Nanobody substitutions against a HigA family antidote protein

The surface covered by the binder combines the target's N-terminal segment, neighbouring helices and a short loop, and it mixes hydrophobic, polar and charged side chains. The target is a HigA family addiction module antidote protein from Hyphomicrobiales, and the binder is a nanobody. Nothing here is measured: every structure and outcome is a prediction.

Target sequence: MTISKSPAIHPGEILRQLYLEPLDMSPYALAKHLNIPRTRIERIVTEKLGITADTALRLAKLFKTTPEYWLNLQNAFDIKSAVAVLEADLANIKELEAA

Starting nanobody: EVQLVESGGGVVQPGGSLRLSCAASGFKLRYFPMYWYRQAAGIERELIASIGFDGQIYYVDSVKGRFTISRDNSENTMYLQMNSLRAEDTGLYYCAKSDPRGDLSPVAGPEEMDVWGQGTLVTVSS

Structure prediction before any mutation:
Amino acid sequence: MTISKSPAIHPGEILRQLYLEPLDMSPYALAKHLNIPRTRIERIVTEKLGITADTALRLAKLFKTTPEYWLNLQNAFDIKSAVAVLEADLANIKELEAA
Amino acid sequence: EVQLVESGGGVVQPGGSLRLSCAASGFKLRYFPMYWYRQAAGIERELIASIGFDGQIYYVDSVKGRFTISRDNSENTMYLQMNSLRAEDTGLYYCAKSDPRGDLSPVAGPEEMDVWGQGTLVTVSS
């Protein structure tokens, strides 16, 4: 496996494009369904907040996904974003030699 | 309507190259894992390459170094560049899409696909 050079996709974009827009559901309506503050959903869909386990569990229940689906989206975003920032630092880490 | 249409198949000599296209309509392929499968006569479909929504790429060992999967999100099209073709590459090539509401694994069985193309035939013969 290799890490692609394409732009990282924030889980909020997936939530917006594949769930909210097709269902004509506002962030406010989603927050009510999930029993959480509207501002948490608003920040996720504007890509200013990531998805935690708490949010992933609620989304999984509502949309009939696994919680891992949402957490894996977040992990992919975090790794790809971090590689872009850490490239030079990672080049300075030597692989451990086998004995 | 969600649809996948493959093209680019044909007859080619061993060692030759072909480029397959998979044009998507009714959805943005950028947001879904996309797959190339191949089916030789008498054999079930096998996954040969995939590209995830985040760009993660998988190849089966028999095609590594010879095949290259890619996509062009502005044309909503996935490609498979096939080089150094061998007789065992002969078969019907399908593109497929899944909706991974569960696992984001780059390796998925054919039962996990929600849309298939019609297939494009590749024949490698002398």
């Amino acid at each position: 496996m290799t890490i692609s050079k394409s732009p990282a996709i924030h889980p909020g974009e997936i939530l917006r494009q594949l769930y909210l827009e097709p269902l004509d559901m506002s962030p406010y309506a989603l927050a009510k369904h999930l029993n959480i503050p509207r501002t948490r959903i608003e920040r996720i869909v504007t890509e200013k907040l990531g998805i935690t386990a708490d949010t992933a569990l609620r989304l999984a229940k509502l949309f009939k996904t696994t919680p891992e689906y949402w957490l894996n989206l977040q992990n992919a975003f975090d790794i790809k974003s971090a590689v872009a920032v850490l490239e030079a630092d990672l080049a300075n880490i030597k692989e451990l030699e086998a004995a | 309507e969600v649809q996948l249409v493959e093209s680019g198949g044909g007859v080619v000599q061993p060692g030759g190259s072909l480029r397959l296209s998979c044009a998507a309509s009714g959805f943005k392929l950028r947001y879904f894992p996309m797959y190339w499968y191949r089916q030789a006569a008498g054999i079930e479909r096998e996954l040969i390459a995939s590209i995830g929504f985040d760009g993660q790429i998988y190849y089966v060992d028999s095609v590594k170094g010879r095949f290259t999967i890619s996509r062009d999100n502005s044309e909503n099209t996935m490609y498979l560049q096939m080089n150094s073709l061998r007789a065992e590459d002969t078969g019907l090539y399908y593109c497929a899409k899944s909706d991974p509401r569960g696992d984001l694994s780059p390796v998925a069985g054919p039962e996990e696909m929600d849309v298939w193309g019609q297939g494009t035939l590749v024949t490698v013969s002398s």

Numbering is sequential along each chain and follows no antibody scheme. All substitutions are in the nanobody, and each trial is built on and compared with the baseline, the best design so far.

Trial 1 changes leucine 29 to phenylalanine in CDR1 and glutamine 56 to aspartate in CDR2. The starting design cannot be placed reliably on the target, so the old contacts are unknown. The pair improves predicted binding and becomes the baseline. Asp56 rests against target Thr2 and Ile3 and hydrogen-bonds to the Ser4 backbone, while Phe29 makes no consistent contact. Aspartate may anchor the N-terminal segment, though neither substitution is tested alone.

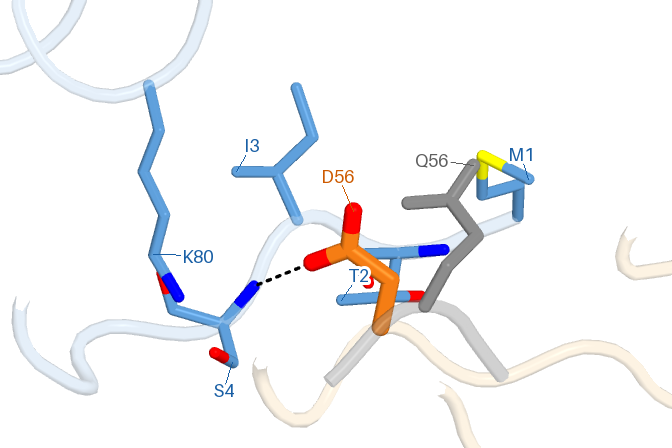
Glutamine 56 to aspartate near target Met1 to Ser4 and Lys80, with the old side chain gray, the new one orange and target residues blue. Only one of the repeated predictions is pictured each time, with dashes for its possible hydrogen bonds; the description keeps to bonds found in a majority of the models.

Trial 2 changes glycine 55 to glutamate in CDR2 and aspartate 103 to asparagine in CDR3. Gly55 grazes target Thr2 and Ser4, and Asp103 has no regular partner. The modelled interaction keeps about the same strength, and the baseline stays. Glu55 contacts and hydrogen-bonds to target Ser6, a gain perhaps offset by the cost of taking water from a carboxylate.

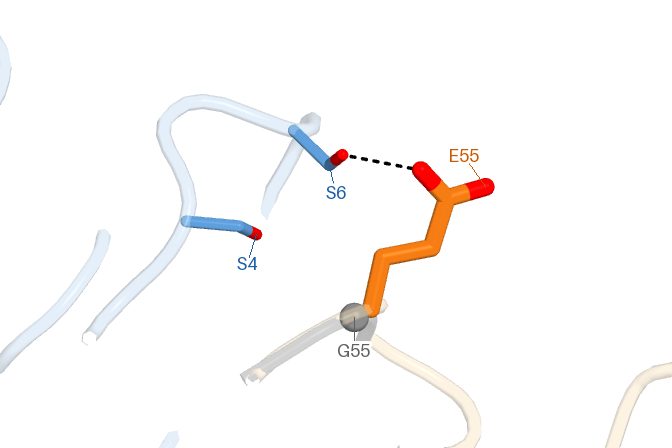
Glycine 55 to glutamate, with target Ser4 and Ser6.

Trial 3 changes isoleucine 57 to threonine in CDR2 and glycine 102 to glutamine in CDR3. Ile57 shares a backbone hydrogen bond with target Thr2, and Gly102 brushes target Tyr69. Per the model, the pair greatly boosts affinity, and both are carried forward. Thr57 keeps the backbone bond, and Gln102 hydrogen-bonds to the target's Lys64 backbone. Binder Pro100 now meets target Tyr69, while binder Arg101 lies against target Tyr19 and pairs backbones with Thr66. Binder Leu104 leaves target Tyr69 and Leu73, and binder Pro106 leaves target Met1. CDR3 seems to find a better seat, although Thr57 may also contribute.

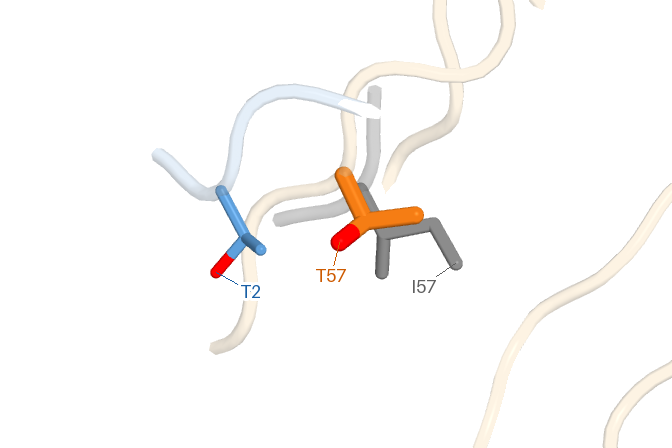
Isoleucine 57 to threonine, with target Thr2.

Trial 4 changes glycine 52 to threonine in CDR2 and aspartate 103 to glycine. Neither old residue touches the target consistently. Predicted affinity is higher, making this the baseline. Thr52 only skims target Met1, as Gly103 does target Thr66, but binder Phe53 gains contact with target Ile14. The benefit may be indirect, arising from loop shape.

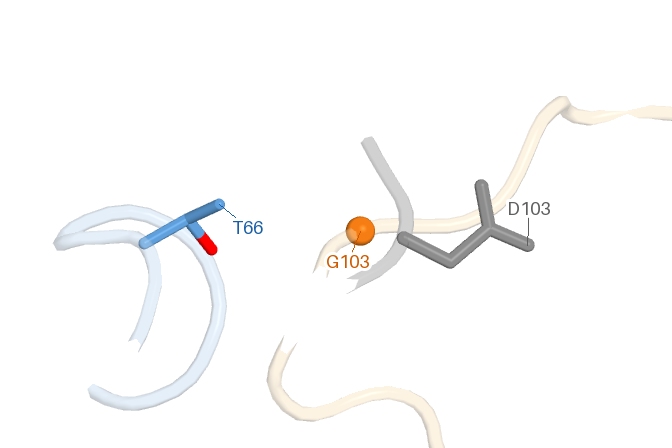
Aspartate 103 to glycine, with target Thr66.

Trial 5 changes phenylalanine 53 to valine in CDR2 and arginine 101 to histidine in CDR3. Phe53 sits against target Ile9, Ile14 and Leu73; Arg101 lies along target Tyr19, Thr65 and Tyr69 and bonds to Thr66. The pair makes the nanobody bind far worse in the model and is dropped. Val53 retains only Ile9. His101 touches Tyr19 and Thr65 and hydrogen-bonds to Tyr19, but loses Tyr69 and Thr66. Despite new contacts elsewhere, binder Asp54 loses its salt bridge to target Lys80, and Gln102 its bond to target Lys64. The shorter side chains probably cover their patches less well.

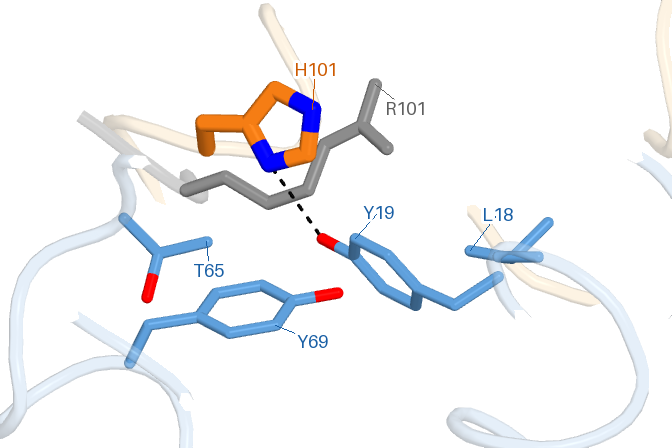
Arginine 101 to histidine, with target Leu18, Tyr19, Thr65 and Tyr69.

Trial 6 returns aspartate 56 to glutamine and glycine 103 to aspartate. In this baseline, Asp56 contacts target Met1 to Ile3, bonds to the Ser4 backbone and forms a salt bridge with Lys80; Gly103 skims target Thr66. Predicted binding is severely impaired, so neither is kept. Gln56 touches only Met1, Asp103 has no stable partner, and binder residues 53, 54 and 57 lose interactions too. This suggests that Asp56 helps hold CDR2 in place.

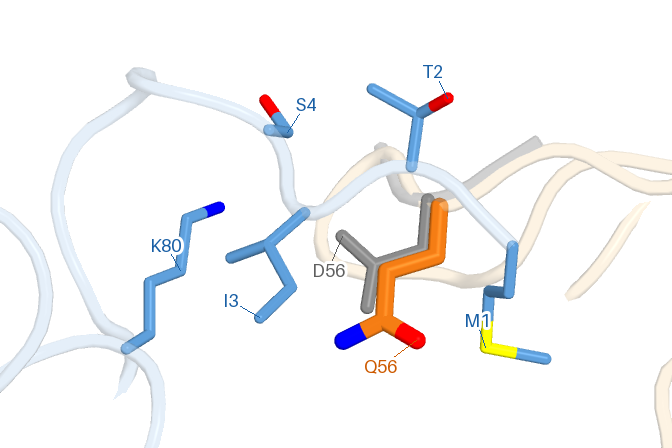
Aspartate 56 to glutamine, with target Met1 to Ser4 and Lys80.

Trial 7 changes phenylalanine 32 to isoleucine in CDR1 and aspartate 56 to leucine. Phe32 leans on target Leu18, and Asp56 links the target's N-terminus with Lys80. The computed interaction loses much of its strength, and the baseline stands. No reliable binding geometry emerges. Leucine's side chain cannot make aspartate's polar bonds, and losing the ring at 32 may add to the cost.

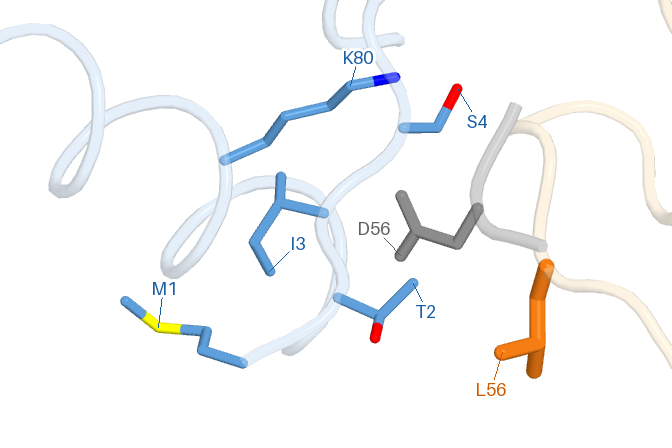
Aspartate 56 to leucine, with target Met1 to Ser4 and Lys80.

Trial 8 changes tyrosine 31 to arginine in CDR1 and aspartate 56, beside the target's N-terminus, to glutamine. Tyr31 hydrogen-bonds to target Glu13 and covers Glu13, Ile14, Gln17 and Leu18. Per the model, affinity falls sharply, and the pair is discarded. The variant's placement is uncertain. Arginine may fit this helix less well than a flat ring, but Gln56 also accompanies the loss in trial 6.

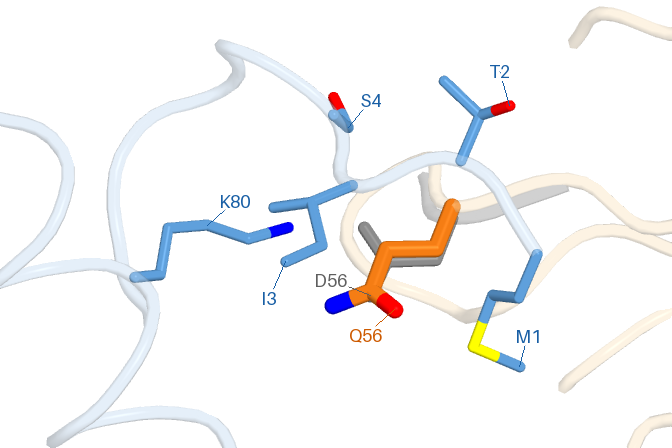
Aspartate 56 to glutamine, with the variant laid onto the earlier design's pose beside target Met1 to Ser4 and Lys80.

Trial 9 changes threonine 52 to leucine and arginine 101 to lysine. Thr52 grazes target Met1, while Arg101 spans target Tyr19, Thr65 and Tyr69. Expected affinity is far below that of the baseline, which stays. Leu52 settles against Met1, but Lys101 only brushes target Phe63 to Thr66, and binder Gln102 loses its hydrogen bond. Binder Leu104 and Pro106 regain target contacts, suggesting that CDR3 slips toward its earlier arrangement.

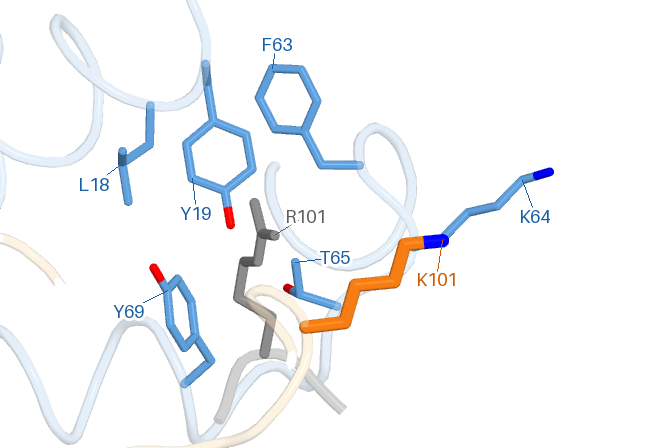
Arginine 101 to lysine, with target Leu18, Tyr19, Phe63 to Thr65 and Tyr69.

Trial 10 changes threonine 52 to valine and phenylalanine 53 to arginine. Thr52 lightly touches target Met1, and Phe53 covers target Ile9, Ile14 and Leu73. The nanobody is predicted to bind far worse, and the pair is set aside. There is no dependable complex to inspect, but placing a charge on that hydrophobic patch is a plausible cause.

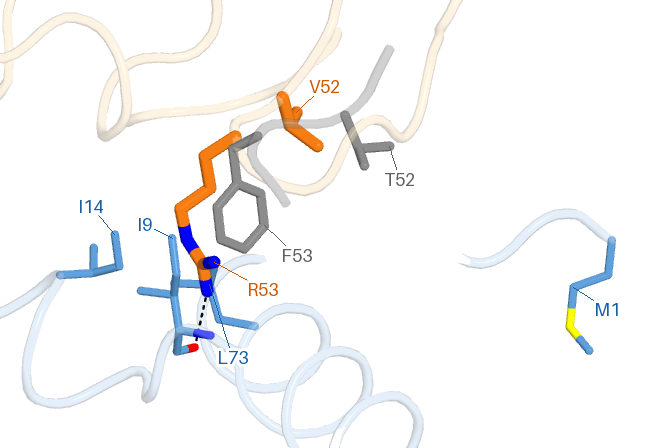
Phenylalanine 53 to arginine and threonine 52 to valine, with target Met1, Ile9, Ile14 and Leu73.

Trial 11 changes lysine 28 to asparagine in CDR1 and threonine 57 to phenylalanine. Lys28 lies on target Gln17 and Leu18, hydrogen-bonds to Gln17 and forms a salt bridge with Glu21; Thr57 pairs backbones with target Thr2. The substitutions greatly impair modelled binding and are not kept. The position of the variant is unresolved. Asparagine lacks lysine's charge and reach, and a ring at 57 might disturb the backbone pairing.

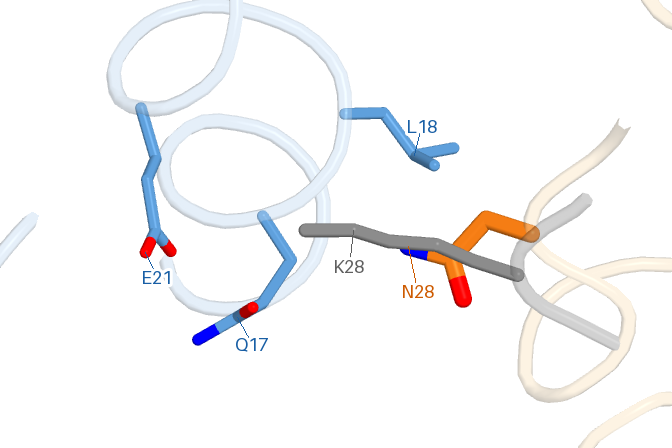
Lysine 28 to asparagine, with target Gln17, Leu18 and Glu21.

Trial 12 changes arginine 30 to phenylalanine in CDR1 and glycine 55 to leucine. Arg30 rests on target Ile9, and Gly55 skims target Thr2, Ser4 and Lys80. The predicted interaction weakens greatly, leaving the baseline in place. No trustworthy contacts are available to explain why. An earlier baseline tolerates glutamate at 55, so glycine is not clearly essential there.

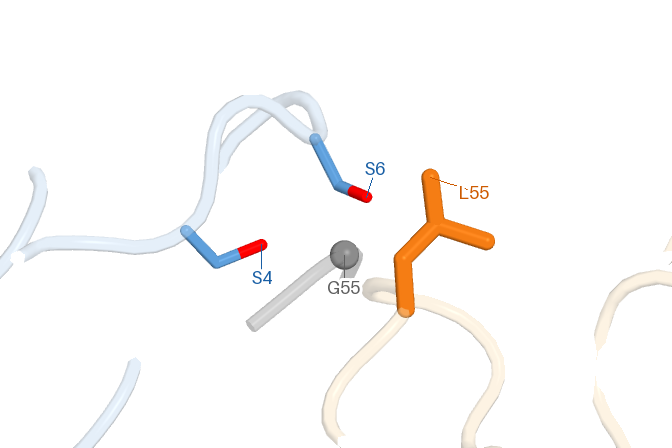
Glycine 55 to leucine, with target Ser4 and Ser6.

Trial 13 changes glycine 55 to alanine and aspartate 56 to glycine. Both old residues face the target's N-terminal segment and Lys80, Gly55 only loosely. Per the model, affinity drops steeply, and neither is retained. The nanobody finds no convincing placement, plausibly because the side chain anchoring position 56 is gone.

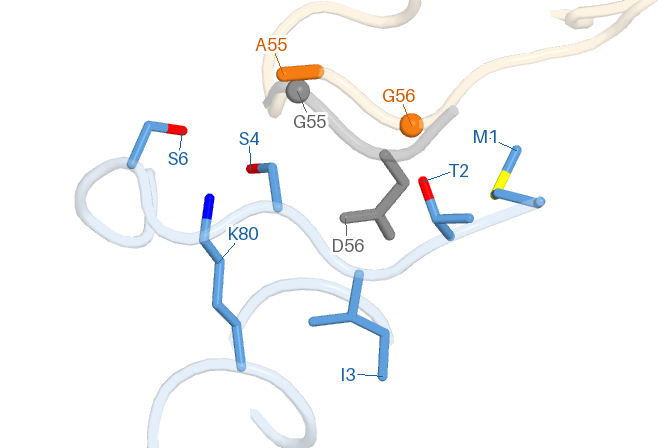
Aspartate 56 to glycine and glycine 55 to alanine, with target Met1 to Ser4, Ser6 and Lys80.

Trial 14 changes phenylalanine 53 to tyrosine and aspartate 56 to asparagine. Phe53 occupies the hydrophobic patch, and Asp56 engages the target's N-terminus and Lys80. Computed affinity is far lower, so the baseline holds. Tyr53 keeps target Ile9 and Leu73 but loses Ile14. Asn56 keeps the N-terminal contacts but lacks the salt bridge, and CDR3 loses contacts with target Tyr69 and Lys64. The added hydroxyl, the missing charge or both could be responsible.

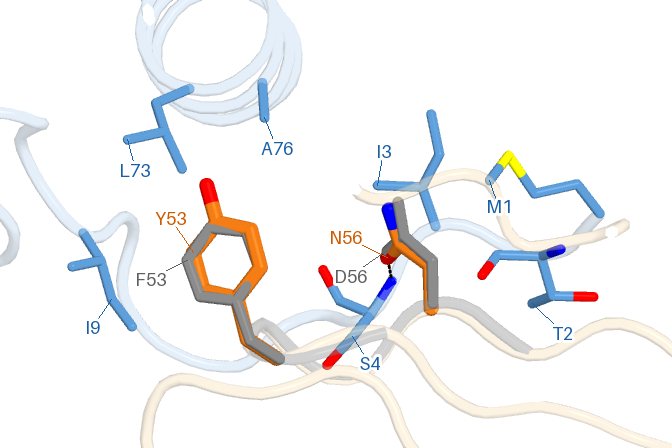
Aspartate 56 to asparagine and phenylalanine 53 to tyrosine, with target Met1 to Ser4, Ile9, Leu73 and Ala76.

Trial 15 changes lysine 28 to serine and threonine 57 to phenylalanine. Lys28 engages target Gln17, Leu18 and Glu21, and Thr57 bonds to target Thr2. The nanobody is expected to bind far worse, and the pair is dropped. No clear complex emerges. Because trial 11 also carries Phe57, losing lysine cannot be separated from adding the ring.

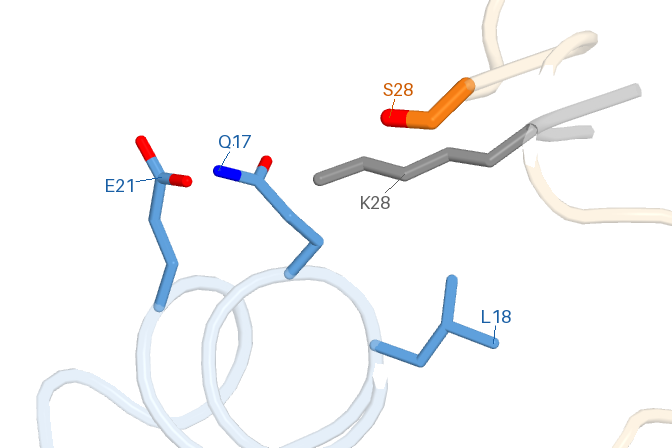
Lysine 28 to serine, with target Gln17, Leu18 and Glu21.

Trial 16 changes aspartate 54 to serine in CDR2 and arginine 101 to lysine. Asp54 meets target Lys80 through packing, a backbone hydrogen bond and a salt bridge; Arg101 engages target Tyr19, Thr65, Thr66 and Tyr69. Predicted binding is heavily impaired, and the baseline stays. Ser54 loses just the salt bridge, while Lys101 retains only Thr65. Binder Phe53 and Gln102 also lose contacts. As in trial 9, lysine's charge seems not to replace arginine's flat guanidinium group beside the tyrosines.

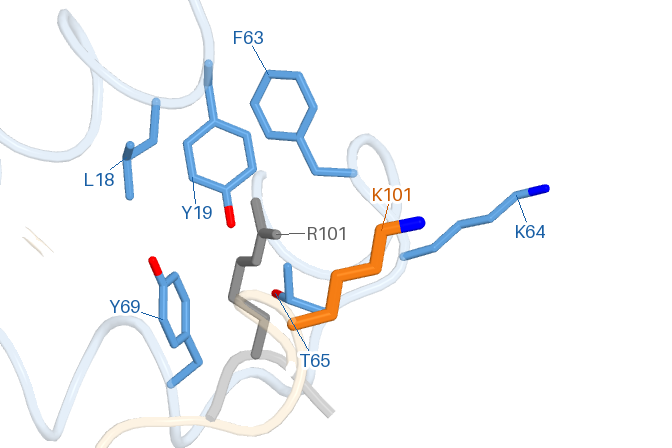
Arginine 101 to lysine, with target Leu18, Tyr19, Phe63 to Thr65 and Tyr69.

The best design overall comes from trial 4 and carries Phe29, Thr52, Asp56, Thr57, Gln102 and Gly103. It is predicted to bind far better than the start, with moderate confidence in its interface.

Final nanobody: EVQLVESGGGVVQPGGSLRLSCAASGFKFRYFPMYWYRQAAGIERELIASITFDGDTYYVDSVKGRFTISRDNSENTMYLQMNSLRAEDTGLYYCAKSDPRQGLSPVAGPEEMDVWGQGTLVTVSS

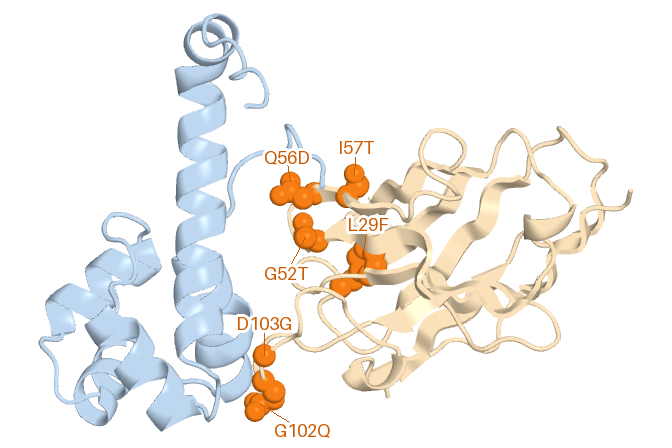
The final complex, with the target pale blue, the binder pale orange and side chains that differ from the start as orange spheres.

The predictions favor a binder that engages this target with all three CDRs, although paired substitutions make each positional preference an inference. In CDR1, they favor a long, positive Lys28 near target Gln17 and Glu21, Arg30 on target Ile9, and aromatic Tyr31 and Phe32 along the helix bearing target Leu18. In CDR2, they favor hydrophobic Phe53 on target Ile9, Ile14 and Leu73, aspartates at 54 and 56 beside target Lys80, and Asp56 and a compact Thr57 holding the N-terminal segment. In CDR3, they favor Pro100 and Arg101 against the target's tyrosines, polar Gln102 at the target's Lys64 backbone, and glycine at 103. They argue against removing the charge at 28, 54 or 56, shrinking or adding polarity to Phe53, placing a bulky ring at 57, and replacing Arg101 with lysine or histidine.